# Amino acid replacements in a minibinder against a Halomonadaceae cation transporter

The target is a cation transporter from Halomonadaceae, or possibly one domain of it.

Target sequence: MELQQLRRAVREQADLEIHVVRHTGSQLYQVECLPTDGESQLLRRSGKPKLYRSLDAAEDDLRQAGVHRAWLVHQVPNDEVVGRPPNYHHPLTSRIPLSF

Starting minibinder sequence: SRKIKIKIAKKLLKKYLKIKKKFQKIIFYYIDKDDYDTDDVLKIHDRLQRIRRFYFRLIRRILQ

Predicted structure:
């Protein structure tokens, strides 16, 4: 999903869940969009997953798209694959609510 | 001795943290240019993760 499409997706999908994924080794962030009835998608820039250097940078893009709540998910080093779907469905994965 | 093992582990951690800082500066330099290829950044990230796994494997082995 491209960033410019996110505003429409948020408006049209009331059940769209947004995860901000932090990769602890490199301290990079990416955004994953999780619909209830489909496969998750990474937020993209020009066809490639968009990388953020801070939580604030990711929240700024999300806020501009009309997103004000999300989950912060930490990706541990053995499961870090920046720019690809995160492997956080493991039972030990936790998530922190964000409001911005 | 346990004290010597801890001292060696701290030295290894310090070496890793220096390398991590260098890699992060390179990664942020590419992201800040706004004309980066995500695949190039991912290659740098993957190399750093391999280095991290190597140092932490050594540290765990010493502290056993």
């Amino acid at each position: 999903m491209e960033l410019q499409q996110l505003r429409r997706a948020v408006r049209e999908q009331a059940d769209l869940e947004i995860h901000v994924v932090r990769h602890t080794g490199s301290q990079l962030y990416q955004v994953e969009c999780l619909p209830t009835d489909g496969e998750s998608q990474l937020l993209r820039r020009s066809g490639k997953p968009k990388l953020y250097r801070s939580l604030d940078a990711a929240e700024d893009d999300l806020r501009q798209a009309g997103v004000h709540r999300a989950w912060l998910v930490h990706q541990v080093p053995n499961d870090e694959v920046v720019g690809r779907p995160p492997n956080y469905h493991h039972p030990l994965t936790s998530r922190i609510p964000l409001s911005f | 001795s346990r004290k010597i093992k801890i001292k060696i582990a701290k030295k290894l951690l310090k070496k890793y943290l220096k390398i991590k800082k260098k890699f992060q500066k390179i990664i942020f330099y590419y992201i800040d240019k706004d004309d980066y290829d995500t695949d190039d950044v991912l290659k740098i990230h993957d190399r750093l993760q391999r280095i991290r796994r190597f140092y932490f494997r050594l540290i765990r082995r010493i502290l056993q």

Every structure and outcome here is computed rather than measured, with each effect judged by comparing predicted interfaces.

## Ile31Ala

The first mutant shortens Ile31, in the binder's first helix. The starting design has no reliable placement on the target, so this residue has no known partners. In the model, Ile31Ala appears to leave the binder worse at binding. The mutant's placement is also uncertain, and any role for the lost hydrophobic surface is conjecture. Ile31 stays.

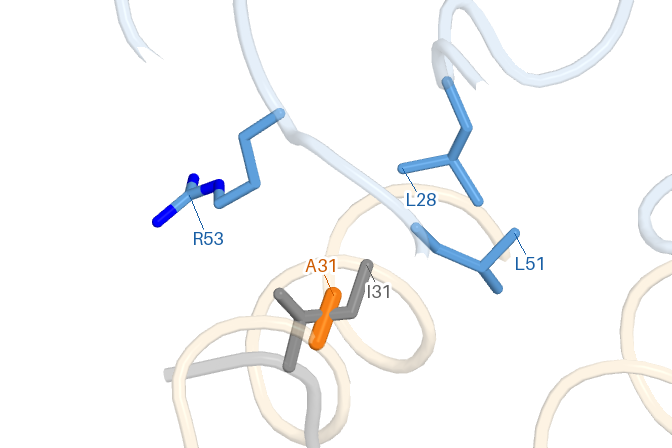
Ile31Ala near target Leu28, Leu51 and Arg53, with the old side chain gray, the new one orange and target residues blue. Each close-up shows one of several predicted models, with close polar atoms joined by dashes; the description keeps to bonds found in a majority of the models.

## Asp46Met

Binder Asp46, in the second helix and likewise without assignable contacts, becomes a flexible, nonpolar methionine. The short version of the prediction: likely no change in binding. The binder still finds no definite position, so contacts offer no explanation, and the replacement is set aside.

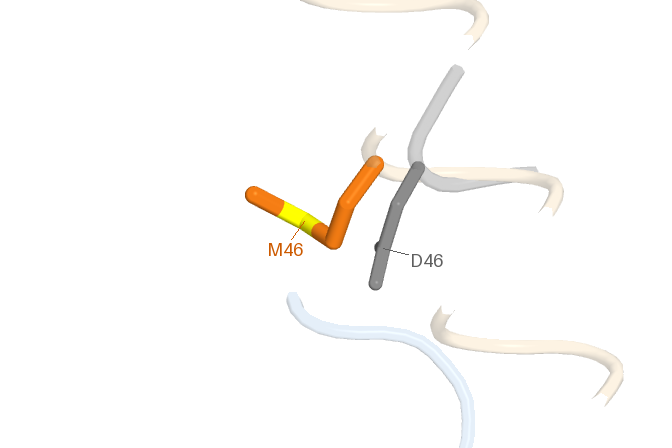
Asp46Met, with no target residue near enough to draw.

## Asp32Tyr + Thr38Trp

Aromatic side chains replace binder Asp32 in the first helix and Thr38 in the second, neither of which has established partners. In silico, affinity declines relative to the starting design. With docking still unresolved and both changes made together, neither can be blamed individually. Both are dropped.

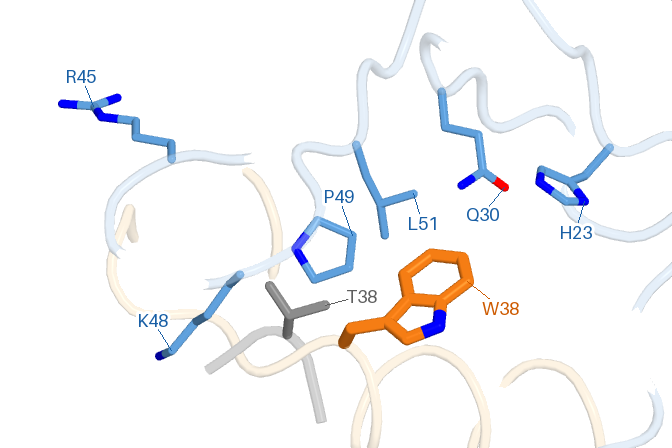
Thr38Trp near target His23, Gln30, Arg45, Lys48, Pro49 and Leu51.

## Asp32Asn

This mutant removes the charge of binder Asp32, whose contacts remain unknown, while preserving its size. The model suggests that it binds less well. No dependable structure shows why, but so conservative a replacement hints that the negative charge is useful. Asp32 is retained.

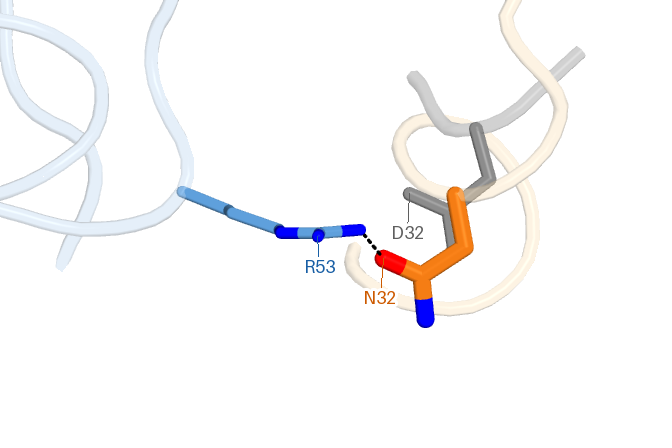
Asp32Asn beside target Arg53.

## Tyr30Ala

Binder Tyr30, another first-helix residue with no defined contacts, is cut back to a methyl group. The forecast is likely better binding. The binder now adopts a recognizable position, although Ala30 makes no consistent contact with the target. The benefit may be indirect, since alanine favors helices and the ring may have hindered a suitable arrangement. This mutant becomes the best design so far.

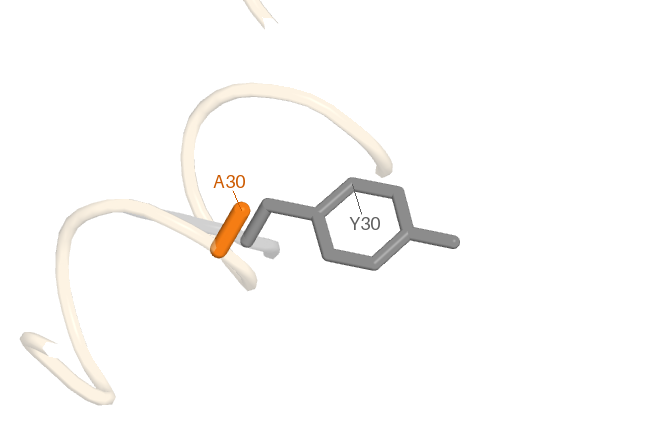
Tyr30Ala, with no target residue within drawing range.

## Leu42Gln

Leu42, in the binder's second helix, grazes target Leu28, Leu51, Gly83 and Arg84. With glutamine in its place, computed affinity falls far below that of the best design so far, and the binder loses its defined position. A polar amide is probably a poor neighbor for the target's leucines, so even a light hydrophobic contact may matter. Leu42 stays.

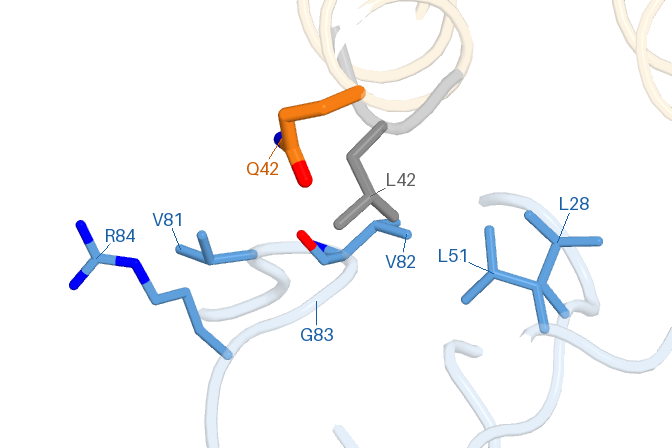
Leu42Gln near target Leu28, Leu51 and the stretch from Val81 to Arg84.

## Phe28Leu

Binder Phe28, in the first helix, rests against target Arg53. In this model, replacing it with leucine appears to weaken binding, and the docking again becomes uncertain. An aromatic face can lie against arginine's flat, positively charged guanidinium group, an interaction that leucine plausibly fails to replace. Phe28 is kept.

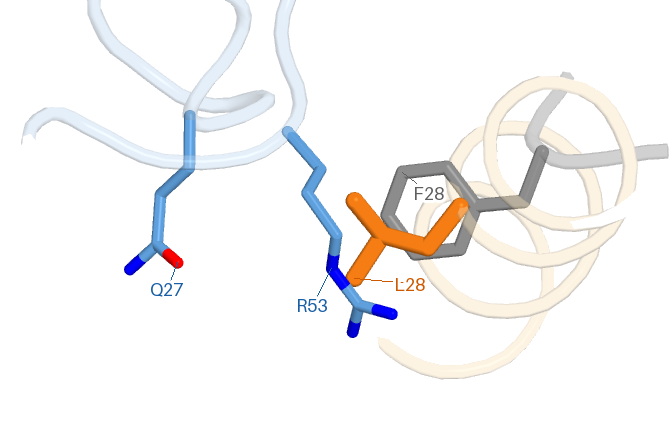
Phe28Leu beside target Gln27 and Arg53.

## His45Asp

His45, in the binder's second helix, lies against target Leu28 and is replaced by aspartate. The prediction in brief: likely much better binding. Asp45 keeps the Leu28 contact and adds a hydrogen bond to target Ser26. A compact polar side chain seems to fit this spot better than an imidazole ring. Asp45 joins Ala30 in the best design so far.

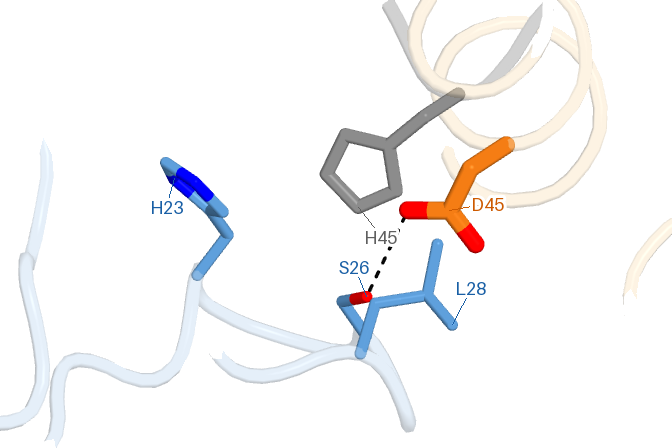
His45Asp among target His23, Ser26 and Leu28.

## Leu58Lys

Binder Leu58, farther along the second helix and without lasting target contacts, becomes lysine. In silico, affinity is on par with the best design so far. Lys58 does not engage the target either, which probably explains why the added charge is tolerated. It is not carried forward.

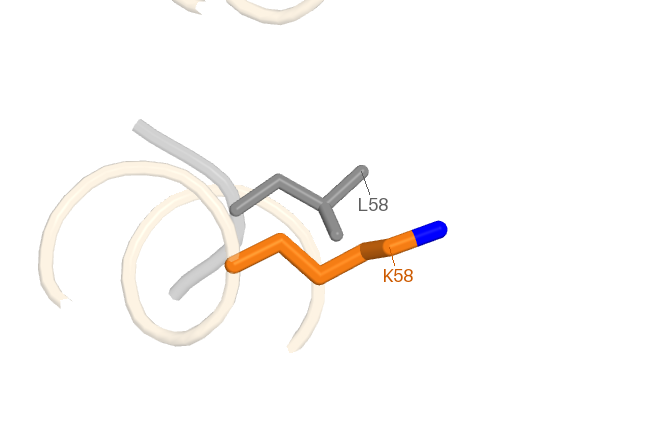
Leu58Lys, with no target residue close enough to show.

## Asp34Tyr

Asp34, in the loop between the binder's helices, lies against target Arg45 and forms a salt bridge with it. Tyrosine here appears to leave the modelled binder far worse at binding.

Tyr34 still touches Arg45 and makes a backbone hydrogen bond with it, but the salt bridge is gone, and binder Asp32 loses contact with target Arg53. Binder Gln24 gains a hydrogen bond to target Gln27, and binder Ile31 reaches target Leu28. These additions evidently fail to compensate, suggesting that the loop needs its negative charge. Asp34 remains.

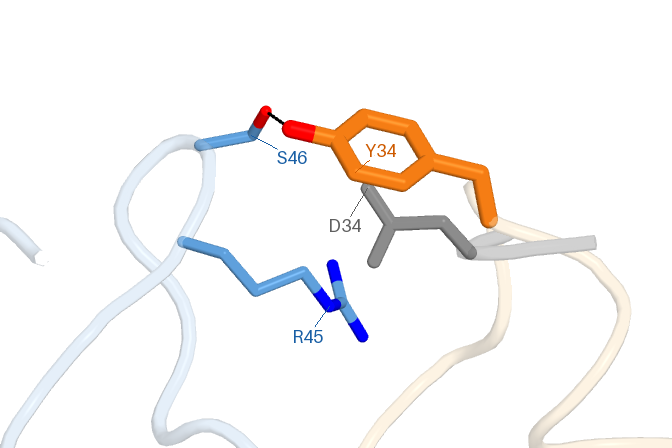
Asp34Tyr beside target Arg45 and Ser46.

## Thr38Tyr

Binder Thr38, early in the second helix, hydrogen-bonds to the backbone of target Pro49 and nestles against Pro49 and Leu51. For its replacement by tyrosine, the predicted result is much worse binding.

Tyr38 touches target Lys48 and Leu51 but loses the backbone bond. Binder Asp45 gains contact with target Ser26, while binder Tyr36 loses its hydrogen bond to the target's Leu51 backbone, and binder Asp34 and Arg52 lose their packing on target Arg45 and Gly25, respectively. The large ring probably displaces a close fit that threonine's short reach allows. Thr38 stays.

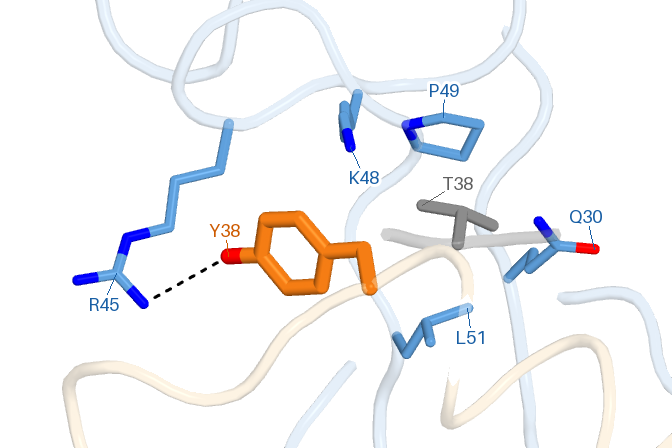
Thr38Tyr among target Gln30, Arg45, Lys48, Pro49 and Leu51.

## Gln24Arg

Gln24, in the binder's first helix, only brushes target Gln27. With arginine here, calculated affinity roughly matches the best design so far. Arg24 lies against target Gln27 and hydrogen-bonds to it, and binder Asp45 and Leu48 gain contacts in the target's Ser26–Gln27 region. However, binder Asp34 loses its packing on target Arg45. The gains and loss may cancel, and Gln24 is retained.

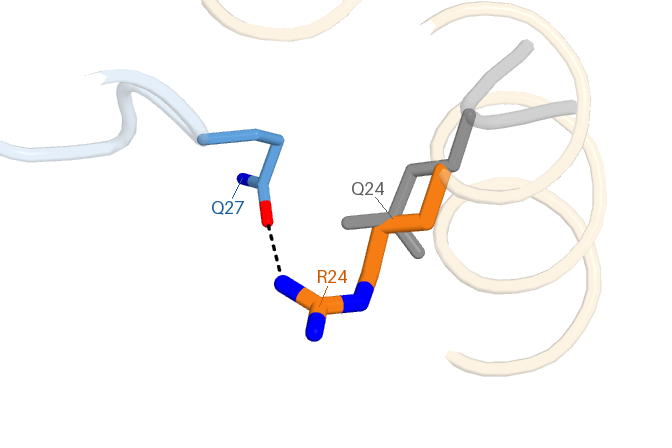
Gln24Arg beside target Gln27.

## Asp45Asn

Binder Asp45, which hydrogen-bonds to target Ser26 and touches Leu28, becomes its neutral counterpart. In the model, the binder appears no better or worse at binding. Asn45 keeps the Leu28 contact without the Ser26 bond, and binder Arg52 slips off target Gly25. Neither the charge nor that particular bond seems essential, so the advantage over histidine may lie mainly in size and shape. Asp45 stays.

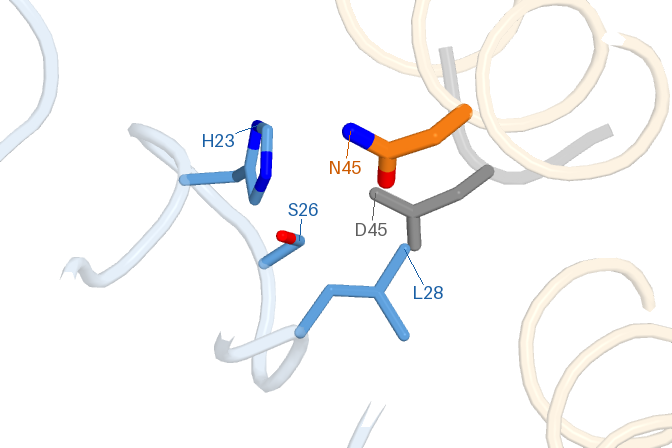
Asp45Asn among target His23, Ser26 and Leu28.

## Ile44Leu + Ile62Val

Two isoleucines in the binder's second helix, neither in steady contact with the target, become leucine and valine. The short version: binding is predicted to improve.

The new residues do not engage the target either, but the interface shifts. Binder Asp34 leaves target Arg45 for a salt bridge with Lys48 and a hydrogen bond to Ser46. Binder Tyr36 also meets target Lys48, while binder Asp45 loses its bond to the side chain of target Ser26. Altered packing within the binder may be responsible, though neither replacement can be credited alone. Both enter the best design so far.

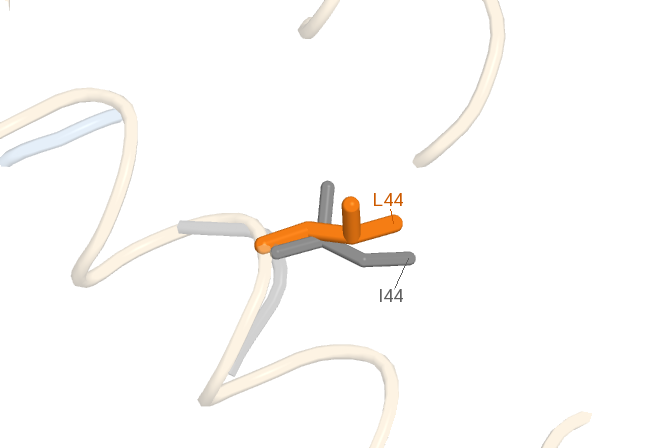
Ile44Leu, with the old binder superimposed on the new pose and no target residue near enough to draw.

## Ala30Tyr + Asp45His

This mutant restores two starting residues. Binder Ala30 has no regular target partner, whereas Asp45 now sits against target His23, Gly25 and Leu28 and hydrogen-bonds to the backbone of Gly25 and Ser26. In silico, affinity drops steeply, and the binder no longer has a reliable placement. This agrees with the earlier single replacements, but does not reveal each reversal's share of the loss. Ala30 and Asp45 remain.

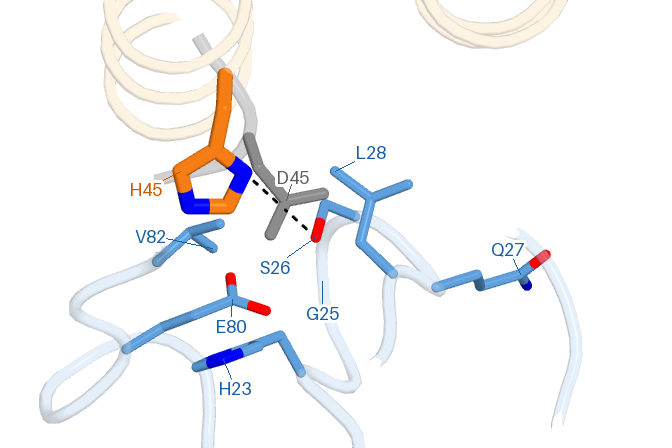
Asp45His near target His23, Gly25, Ser26, Gln27, Leu28, Glu80 and Val82.

## Leu48Val

Binder Leu48, in the second helix, covers target Gly25. Shortening it to valine appears to make the modelled binder worse at binding. Val48 makes no sustained target contact, binder Ile31 loses target Arg53, and binder Asp34 loses its bond to target Ser46. Glycine has no side chain to meet a partner halfway, so leucine's extra reach is probably needed. Leu48 is kept.

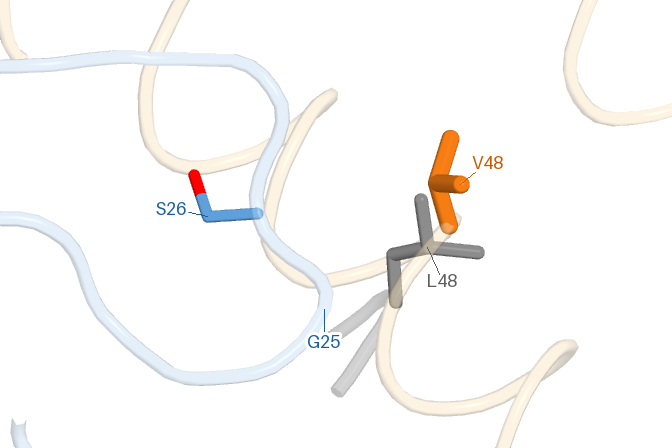
Leu48Val beside target Gly25 and Ser26.

## Asp45Gly

Glycine removes the side chain of binder Asp45, which touches target His23, Gly25 and Leu28 and bonds to the Gly25–Ser26 backbone. The computed outlook is much weaker binding.

Gly45 only skims target Gly25 and Ser26. Nearby, binder Leu48 loses target Gly25, binder Gln49 loses target Thr24, and binder Arg52 loses its bond to the Thr24 backbone. A short polar side chain at position 45 seems to anchor the helix against this target loop, and glycine may also loosen the helix itself. Asp45 stays.

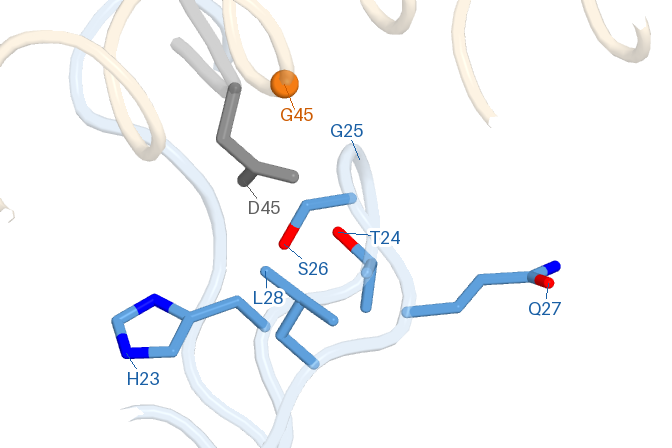
Asp45Gly facing the target segment from His23 to Leu28.

## Asp46Met

Binder Asp46 has no persistent target contact in the best design so far, and methionine is tried here again. In silico, affinity improves. Met46 reaches target Pro77, although binder Gln49 loses contact with target Gly25.

The nonpolar chain plausibly suits the proline ring. This same replacement makes no predicted difference in the starting design, perhaps because such a contact pays off only once the binder is well seated. Met46 joins the best design so far.

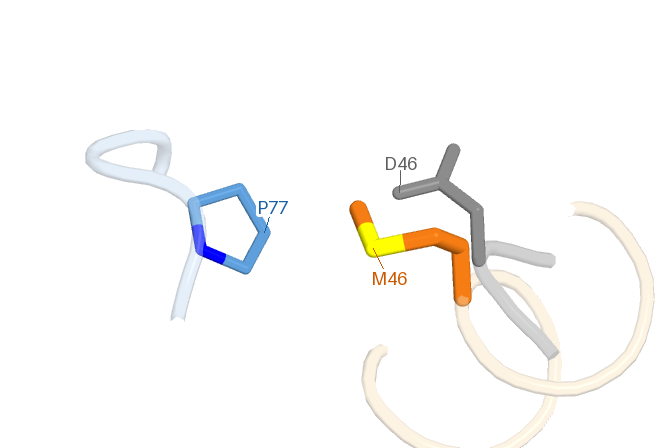
Asp46Met beside target Pro77.

## Arg52His

Arg52, in the binder's second helix, hydrogen-bonds to both the backbone and side chain of target Thr24. In this model, histidine in its place appears to impair binding. His52 keeps no steady contact with the target, and binder Asp45 loses its packing on target His23. Histidine probably lacks the length and the multiple hydrogen-bond donors that let arginine hold Thr24. Arg52 is retained.

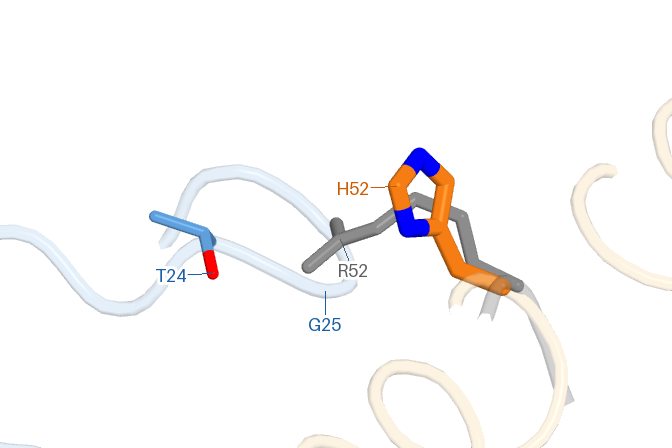
Arg52His near target Thr24 and Gly25.

## The resulting design

The best design overall carries Tyr30Ala + Ile44Leu + His45Asp + Asp46Met + Ile62Val. It is predicted to bind far better than the starting design, and its interface is modelled with confidence.

Final minibinder sequence: SRKIKIKIAKKLLKKYLKIKKKFQKIIFYAIDKDDYDTDDVLKLDMRLQRIRRFYFRLIRRVLQ

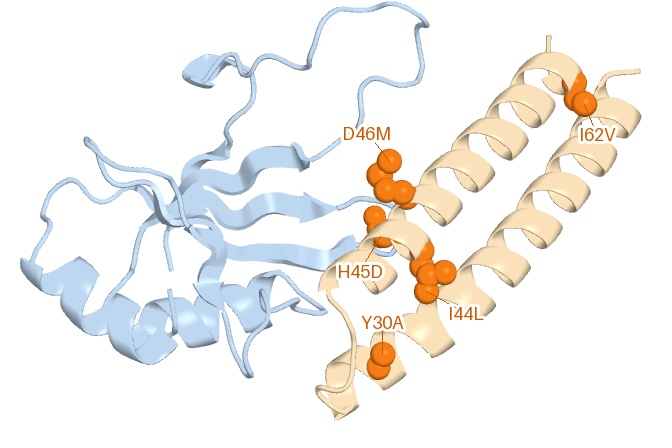
The whole final complex, with the target pale blue, the binder pale orange and side chains that differ from the start shown as orange spheres.

## What this target wants from a binder

Along the target segment from His23 to Leu28, the predictions favor a short polar residue at binder position 45. Aspartate bonds to the target backbone, and asparagine performs comparably where tested. Binder Leu48 reaches target Gly25, and the long binder Arg52 holds target Thr24.

Around target Leu28 and Leu51, they favor a hydrophobic surface, supplied by binder Ile27, Phe28, Ile31, Val41 and Leu42, though positions 27 and 41 are untested. Binder Thr38 and Tyr36 border this patch with hydrogen bonds to the backbone of target Pro49 and Leu51, respectively.

The target's basic residues favor acidic and aromatic partners. Binder Asp34 pairs with target Lys48, while binder Asp32 pairs with target Arg53, which also meets the binder's Phe28 ring. Elsewhere, binder Met46 adds a nonpolar contact with target Pro77, and the binder's own Arg53 forms an untested salt bridge with target Glu80. Away from the interface, Ala30 and the Leu44 and Val62 pair appear to help indirectly.

In the binder, the predictions argue against histidine or glycine at 45, bulky rings at 30, 34 or 38, loss of the charge at 32, a polar residue at 42, and smaller side chains at 28, 31, 48 or 52.